# Editing a minibinder against a DUF6527 family protein

The target is a DUF6527 family protein from Bacteroidota.

Target sequence: MMKFKHVFMTEIPQDPEQGILYVSIQYKVVVHLCACGCKNKVVTRLSPKDWELTFDGNGITLYPSIGNWNFKCQSHYWVKNNSIIDINDKPKVEKRKKKNFFSFFKLF

Starting binder sequence: NRRRRERAWQRALALLDRLEEEAGADTDLSQVFAVGYNIFGKAADARSRARFRRVVRRDFPKASDRSIDEVVDGVADVARQ

Computed backbone of the complex, before any changes:
């Protein structure tokens, strides 16, 4: 189980560090580098319709889970009290139409 | 300055909300934002813009060209900070 640190700040750094949850209440986002190590930036918008942030004084919890389906890594995990909890699954692949699913993954 | 950067973030996220309203989507808007953010973080050129535009068109095939270009420009503006 991997554990991140968190920082409350206004501005999101241009080059975030691995292992840090950058929480901006003003921008209503949390940004981190993907927990899998691919170095993609993950953005979770804080809103009633997107992600809910809970802070208990010690750690950050985000609800719901984070699914990075547009990244090559396809990582899927919870952030609970700064801990990364992997959800080891794969997205369903739709085959009813010609999809550029493979090309989509190559974008990352 | 901080105010300009904040307005850029809020504008980009609002543009994505409007795109969803216009075209409908089962697409995670934060994930679409993140795709462009990562693309423009590596290179802020015409090739990167065209690449992200194709991602947005694929995820929102019924969206107008104007709405797509506004989203692309908005996300690029955020990444240039």
């Amino acid at each position: 189980m991997m554990k991140f640190k968190h920082v409350f700040m206004t501005e999101i750094p241009q080059d975030p560090e691995q292992g840090i949850l950058y929480v901006s209440i003003q921008y209503k986002v949390v940004v981190h580098l993907c927990a899998c190590g691919c170095k993609n930036k993950v953005v979770t918008r804080l809103s009633p319709k997107d992600w809910e942030l809970t802070f208990d004084g010690n750690g950050i919890t985000l609800y719901p889970s984070i699914g990075n389906w547009n990244f090559k890594c396809q990582s899927h995990y919870w952030v609970k009290n700064n801990s990364i909890i992997d959800i080891n699954d794969k997205p369903k692949v739709e085959k009813r139409k010609k999809k550029n699913f493979f090309s989509f993954f190559k974008l990352f | 300055n901080r105010r300009r950067r904040e307005r850029a973030w809020q504008r980009a996220l609002a543009l994505l909300d409007r795109l969803e309203e216009e075209a409908g989507a089962d697409t995670d808007l934060s994930q679409v934002f993140a795709v462009g953010y990562n693309i423009f973080g590596k290179a802020a050129d015409a090739r990167s813009r065209a690449r992200f535009r194709r991602v947005v068109r694929r995820d929102f095939p019924k969206a107008s060209d104007r709405s797509i270009d506004e989203v692309v420009d908005g996300v690029a503006d955020v990444a240039r900070q």

Every complex described here is a computed model, and every binding outcome is predicted from those models rather than measured.

## Round 1: E to L at position 6

Changing E to L at position 6 of the binder makes computed binding go up. On helix 1, E6 rests against target Q26 and Y27 and forms a hydrogen bond with Q26. Leucine gives up that bond but stays against both residues. A nonpolar side chain probably suits the neighboring tyrosine ring better than a carboxylate, which is costly to shield from water. This design becomes the reference, the best so far, on which the next edit is made and against which it is judged.

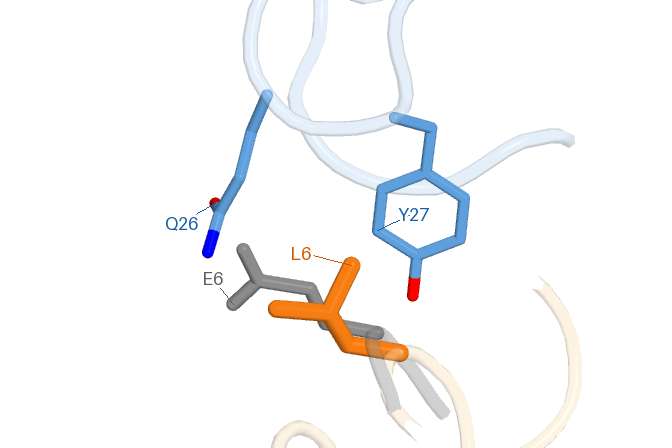
The E to L edit at binder position 6 beside target Q26 and Y27, with the old side chain in gray, the new one in orange and target residues in blue. The close-ups each come from a single predicted structure, whose polar contacts are dashed; the text goes by what most predictions agree on, which may be fewer bonds.

## Round 2: N to E at position 38

With N to E at position 38, the design scores far below the reference. Binder N38, on helix 2, lies against target N40 and K41 and makes a hydrogen bond to the backbone of K41. The glutamate variant cannot be placed on the target with confidence, so its contacts are unknown. An acid near a lysine may look attractive, but glutamate is longer than asparagine and lacks its hydrogen bond donor, and either difference could disrupt the backbone contact. N38 stays.

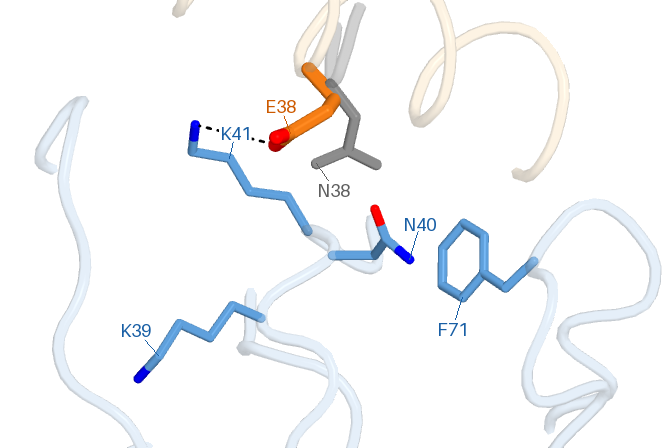
The N to E edit at binder position 38, with target K39, N40, K41 and F71.

## Round 3: S to L at position 30

Computed binding goes down sharply after S to L at position 30. Near the start of helix 2, binder S30 forms a hydrogen bond with the backbone of target R45. With leucine there, no reliable model of the complex emerges. Leucine has no hydroxyl to make that bond, and its bulk may not fit so close to the target's main chain. The reference keeps serine.

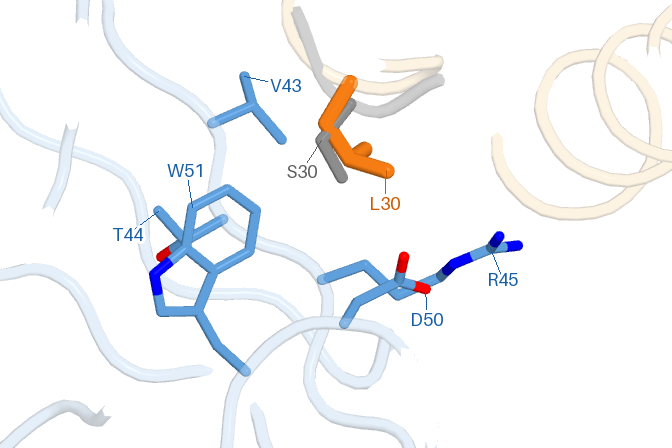
The S to L edit at binder position 30, among target V43, T44, R45, D50 and W51.

## Round 4: D to N at position 26

The edit of D to N at position 26 scores about level with the reference. Binder D26 sits in a loop and only grazes target N100, while asparagine finds no consistent partner. The charge seems to matter little at this peripheral site, and the edit is not carried forward.

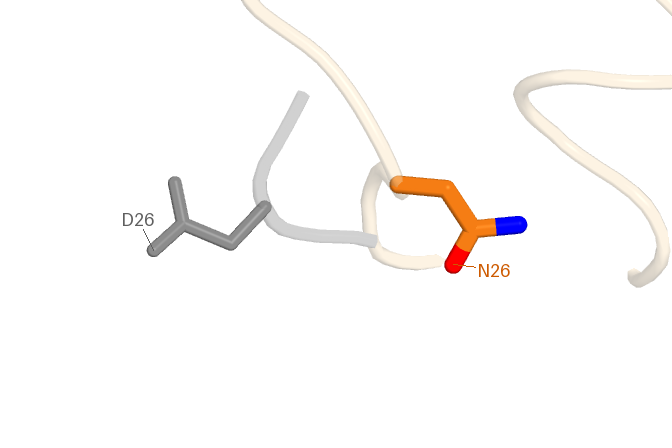
The D to N edit at binder position 26, with the old binder laid onto the new pose and no target residue near enough to draw.

## Round 5: F to Y at position 33

Replacing F with Y at position 33 puts the design far below the reference. Binder F33, on helix 2, presses against V43 on a target strand, whereas the tyrosine variant has no dependable placement. The only chemical addition is a hydroxyl at the tip of the ring. It may crowd the target, or end up in nonpolar surroundings without a hydrogen bond partner. F33 is retained.

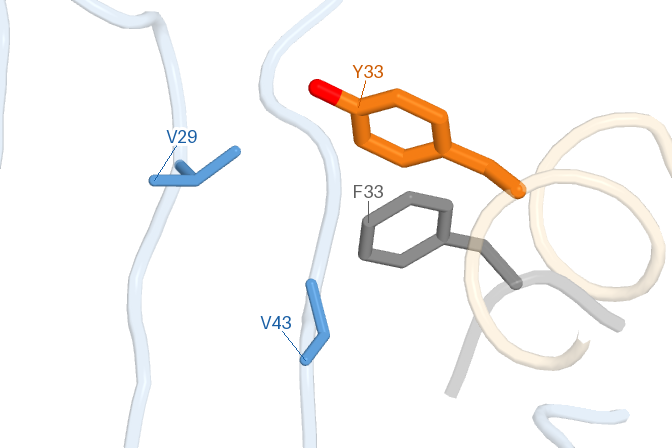
The F to Y edit at binder position 33, with target V29 and V43.

## Round 6: L to N at position 6

After L to N at position 6, computed binding goes down by a large margin. Binder L6 lies against both Q26 and Y27 of the target, but asparagine keeps only the contact with Y27. Being short and polar, it likely offers less of the nonpolar surface that leucine lays across this target loop. L6 remains in the reference.

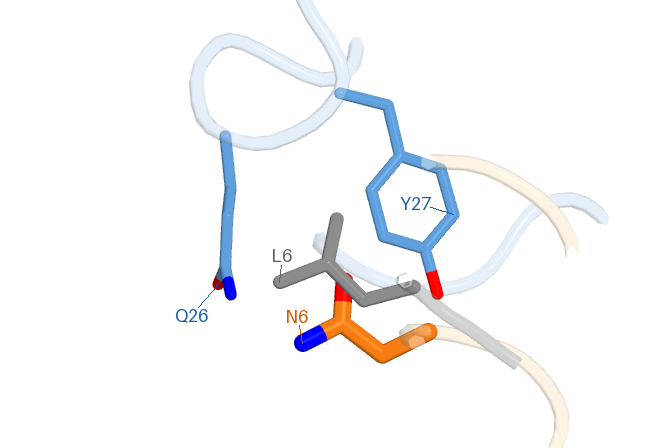
The L to N edit at binder position 6, next to target Q26 and Y27.

## Round 7: R to L at position 5

The variant with R to L at position 5 scores below the reference. Binder R5, on helix 1, runs alongside target E11 and forms a salt bridge with it. Leucine only brushes target E11 and Y27. Losing both the charge and the reach of arginine is the likely cost, so the residue that helps at position 6 is a poor choice right next door. R5 is kept.

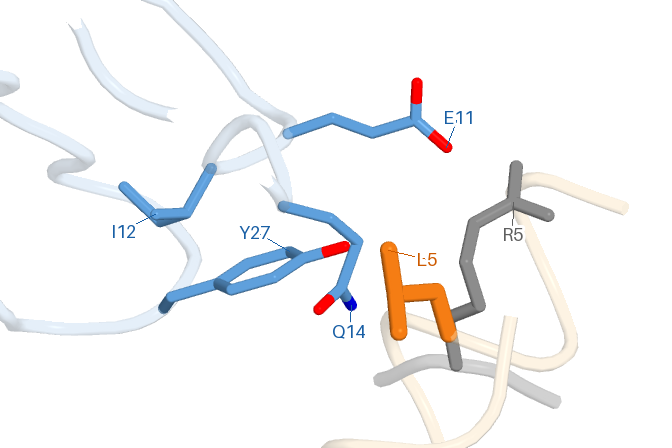
The R to L edit at binder position 5, with target E11, I12, Q14 and Y27.

## Round 8: L to W at position 29

Computed binding goes down with L to W at position 29. Binder L29, on helix 2, scarcely reaches target R45, while tryptophan settles against target V29 and R45.

The binder also shifts, rearranging the contacts of helix 1. Binder L6 trades target Q26 for E11, binder L13 trades target R45 for Y27, and binder Q10 also meets target Y27. Meanwhile, binder W9 loses target V29. The large ring appears to win its contacts by displacing a better arrangement, and the edit is dropped.

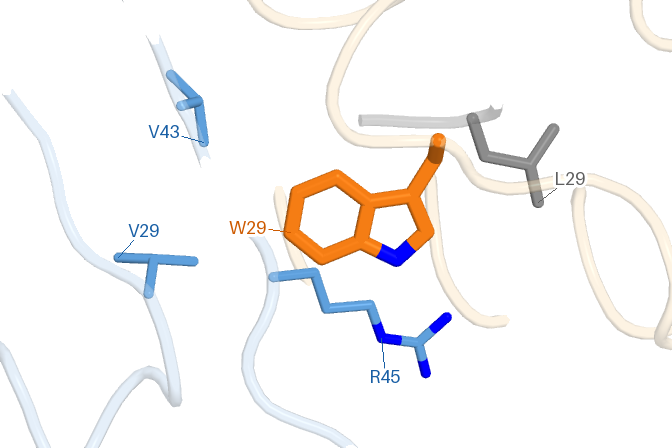
The L to W edit at binder position 29, with target V29, V43 and R45.

## Round 9: R to K at position 5

Changing R to K at position 5 leaves computed binding essentially unchanged. Lysine preserves both the packing and the salt bridge with target E11. Read alongside round 7, this suggests that the site calls for a long, positively charged side chain, and that either basic residue will serve. With no clear gain, the reference keeps R5.

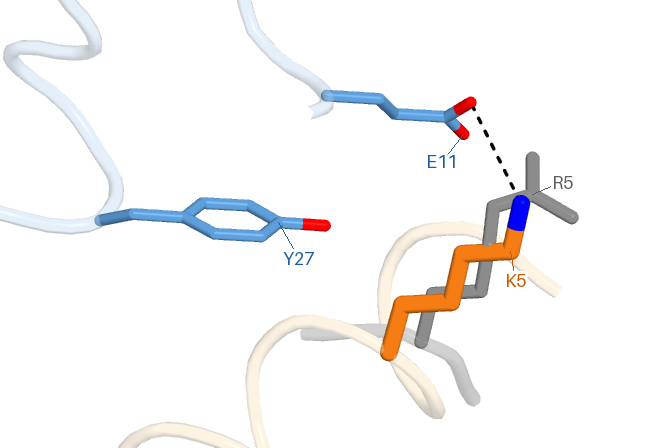
The R to K edit at binder position 5, near target E11 and Y27.

## Round 10: D to E at position 59

With D to E at position 59, the design scores above the reference. This residue is on binder helix 3, and both acids make only glancing contact with target N70. The differences appear elsewhere: binder D17 gains a salt bridge with target K49, and binder Y37 loses its contact with target V43. The local contacts do not explain the gain. The new reference carries L6 and E59.

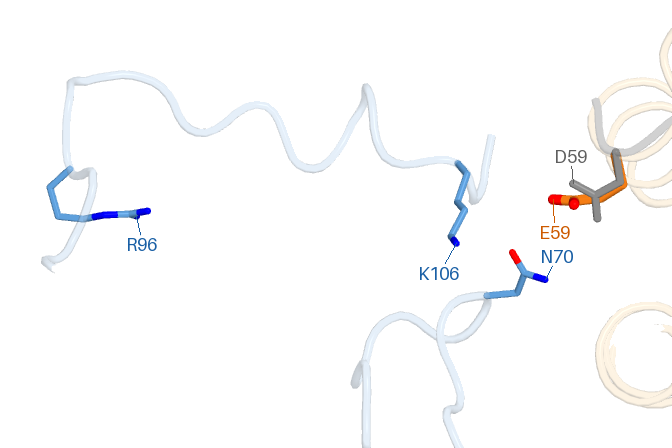
The D to E edit at binder position 59, with target N70, R96 and K106.

## Round 11: S to D at position 30

The edit of S to D at position 30 scores far below the reference. Like serine, aspartate bonds to the backbone of target R45 and rests against target W51. It even adds packing and a salt bridge with R45, but it also brings a negative charge close to target D50.

Elsewhere, binder Y37 regains target V43. However, binder D17 loses its salt bridge with target K49, binder D28 leaves target W51, and binder Q31 loses a hydrogen bond to the backbone of target W69. Repulsion and these losses plausibly outweigh the new ion pair. Together with round 3, this points to a site for a small, uncharged, polar residue. S30 stays.

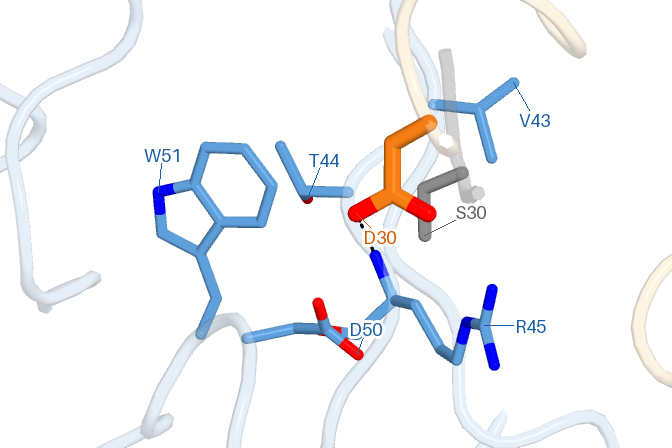
The S to D edit at binder position 30, among target V43, T44, R45, D50 and W51.

## Round 12: V to Q at position 35

Computed binding goes down steeply with V to Q at position 35. Binder V35, on helix 2, sits against target N70, and glutamine keeps that contact while adding a hydrogen bond to it.

The binder moves, however. Its A79 backbone gains a hydrogen bond to target Q14, but its D28 comes away from target W51, and its Q31 loses both the packing against target N68 and the bond to the backbone of target W69. Compact valine may let the helix sit in a way that the longer glutamine cannot. The edit is discarded.

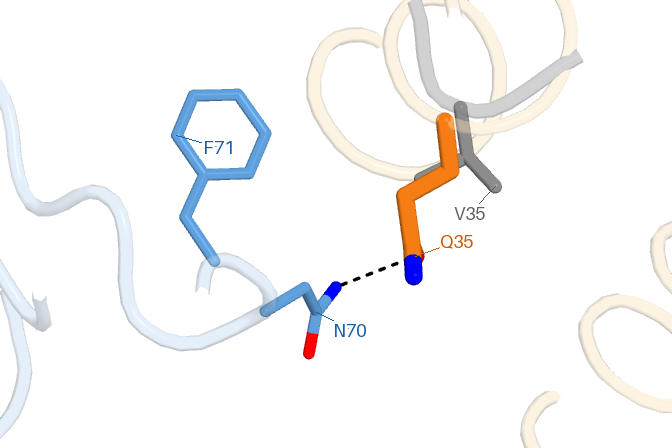
The V to Q edit at binder position 35, beside target N70 and F71.

## Round 13: E to M at position 59

Changing E to M at position 59 drops the design far below the reference. Binder E59 only skims target N70, yet the methionine variant yields no trustworthy pose. So faint a contact cannot account for so large an effect. Since both aspartate and glutamate support a modelled complex, negative charge may matter here, either within the binder or through longer-range attraction to the target. E59 is retained.

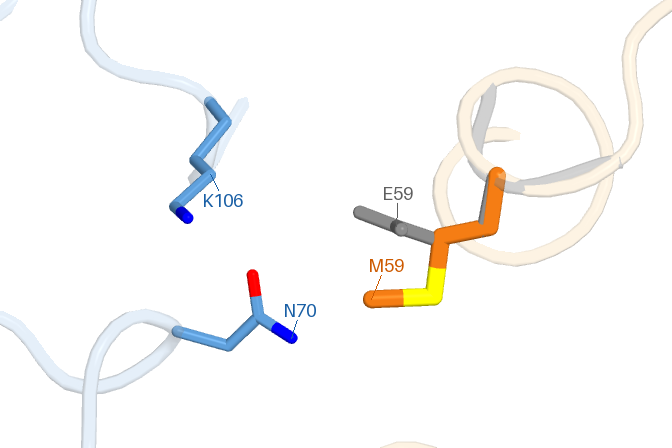
The E to M edit at binder position 59, with the variant laid onto the earlier design's pose and target N70 and K106 drawn.

## Round 14: L to V at position 6

The variant with L to V at position 6 scores far below the reference. Valine still meets target Q26 and Y27, but the hydrogen bond from the backbone of binder L6 to target Y27 is gone. Binder D17 and E20 lose their salt bridges with target K49, and binder D28 loses target W51. New contacts from binder R2, Y37 and R58 to target T10, V43 and N100, respectively, do not compensate.

Nonpolar character alone is apparently not enough. Valine is shorter than leucine and branches next to the backbone, which makes it less suited to a helix and may alter the fit. L6 stays.

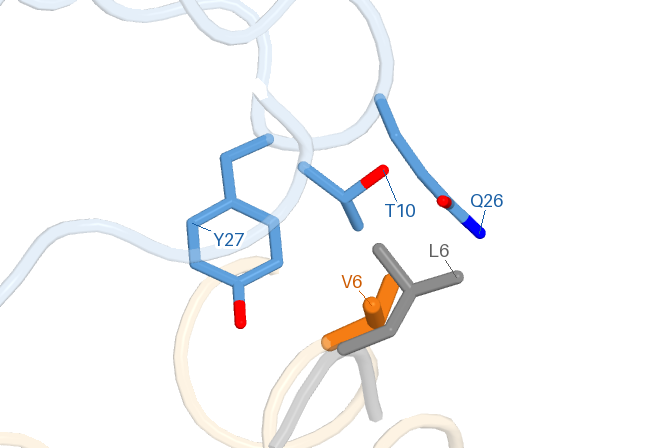
The L to V edit at binder position 6, with target T10, Q26 and Y27.

## Round 15: L to F at position 13

Computed binding goes up with L to F at position 13. On binder helix 1, both side chains lie against target R45, so the partner is the same. A flat aromatic ring can cover more of an arginine side chain and interact favorably with its positive charge, which may explain the gain. F13 joins L6 and E59 in the reference.

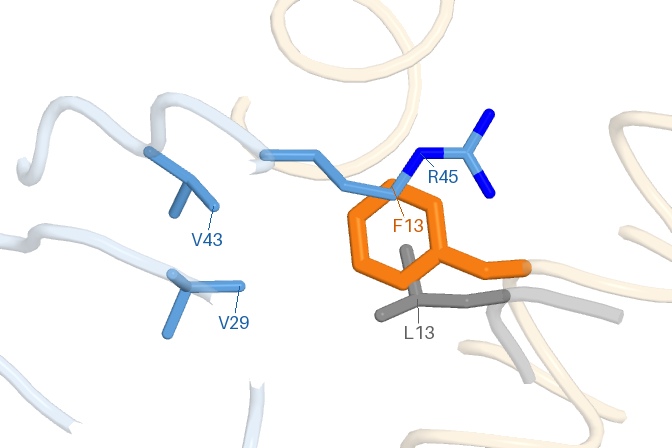
The L to F edit at binder position 13, with target V29, V43 and R45.

## Round 16: W to Y at position 9

With W to Y at position 9, the design scores below the reference. Binder W9, on helix 1, nestles against target I12, Y27 and V29. Tyrosine touches the same residues and adds a hydrogen bond to the backbone of target Y27. The broader tryptophan ring probably covers this largely nonpolar patch more fully, and that seems worth more than the added bond. W9 is kept.

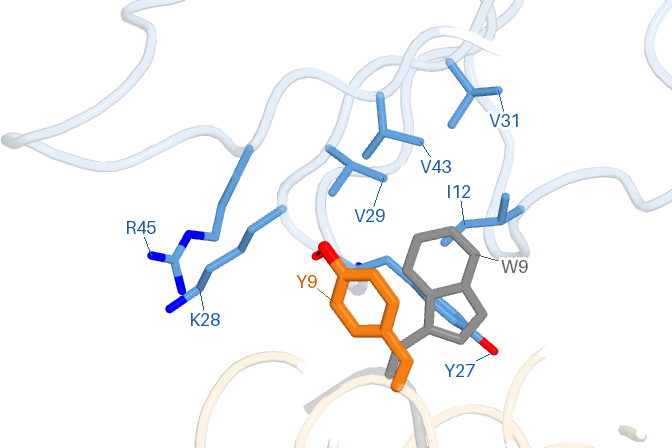
The W to Y edit at binder position 9, with target residues including I12, Y27 and V29.

## The final design

The best design overall comes from round 15 and scores far above the start, with a confidently predicted interface. It carries E to L at position 6, L to F at position 13 and D to E at position 59.

Final binder sequence: NRRRRLRAWQRAFALLDRLEEEAGADTDLSQVFAVGYNIFGKAADARSRARFRRVVRREFPKASDRSIDEVVDGVADVARQ

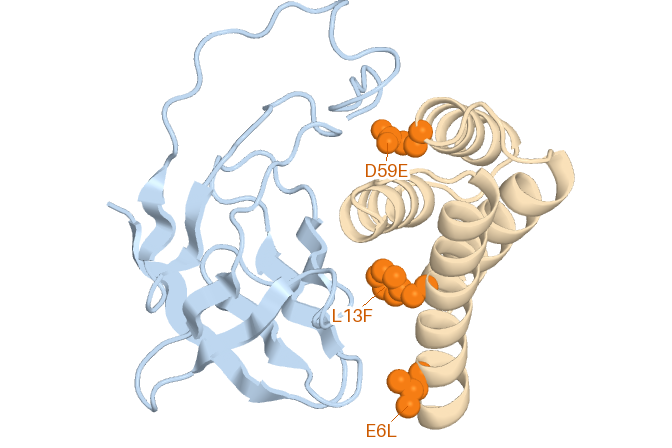
The whole final complex, with the target in pale blue, the binder in pale orange and the side chains that differ from the start as orange spheres.

## What this target wants from a binder

On binder helix 1, the predictions favor R or K at position 5 for target E11, leucine at 6 against target Q26 and Y27, tryptophan at 9 over target I12, Y27 and V29, and phenylalanine at 13 against target R45. Binder D17 and E20 add modelled salt bridges to target R45 and K49, though neither is tested by an edit.

On helix 2, they favor serine at 30 and asparagine at 38, uncharged polar side chains that bond to the target's backbone. Between them, phenylalanine at 33 suits target V43, and compact valine at 35 suits target N70 and F71. On helix 3, glutamate is preferred at 59, for reasons the contacts leave open.

The predictions disfavor acids at 30 or 38, extra bulk at 29, 30 or 35, a ring hydroxyl at 33, smaller side chains at 6 or 9, and loss of charge at 5 or 59. An added hydrogen bond or salt bridge does not ensure better computed binding, so each new contact needs weighing against what the rest of the interface gives up.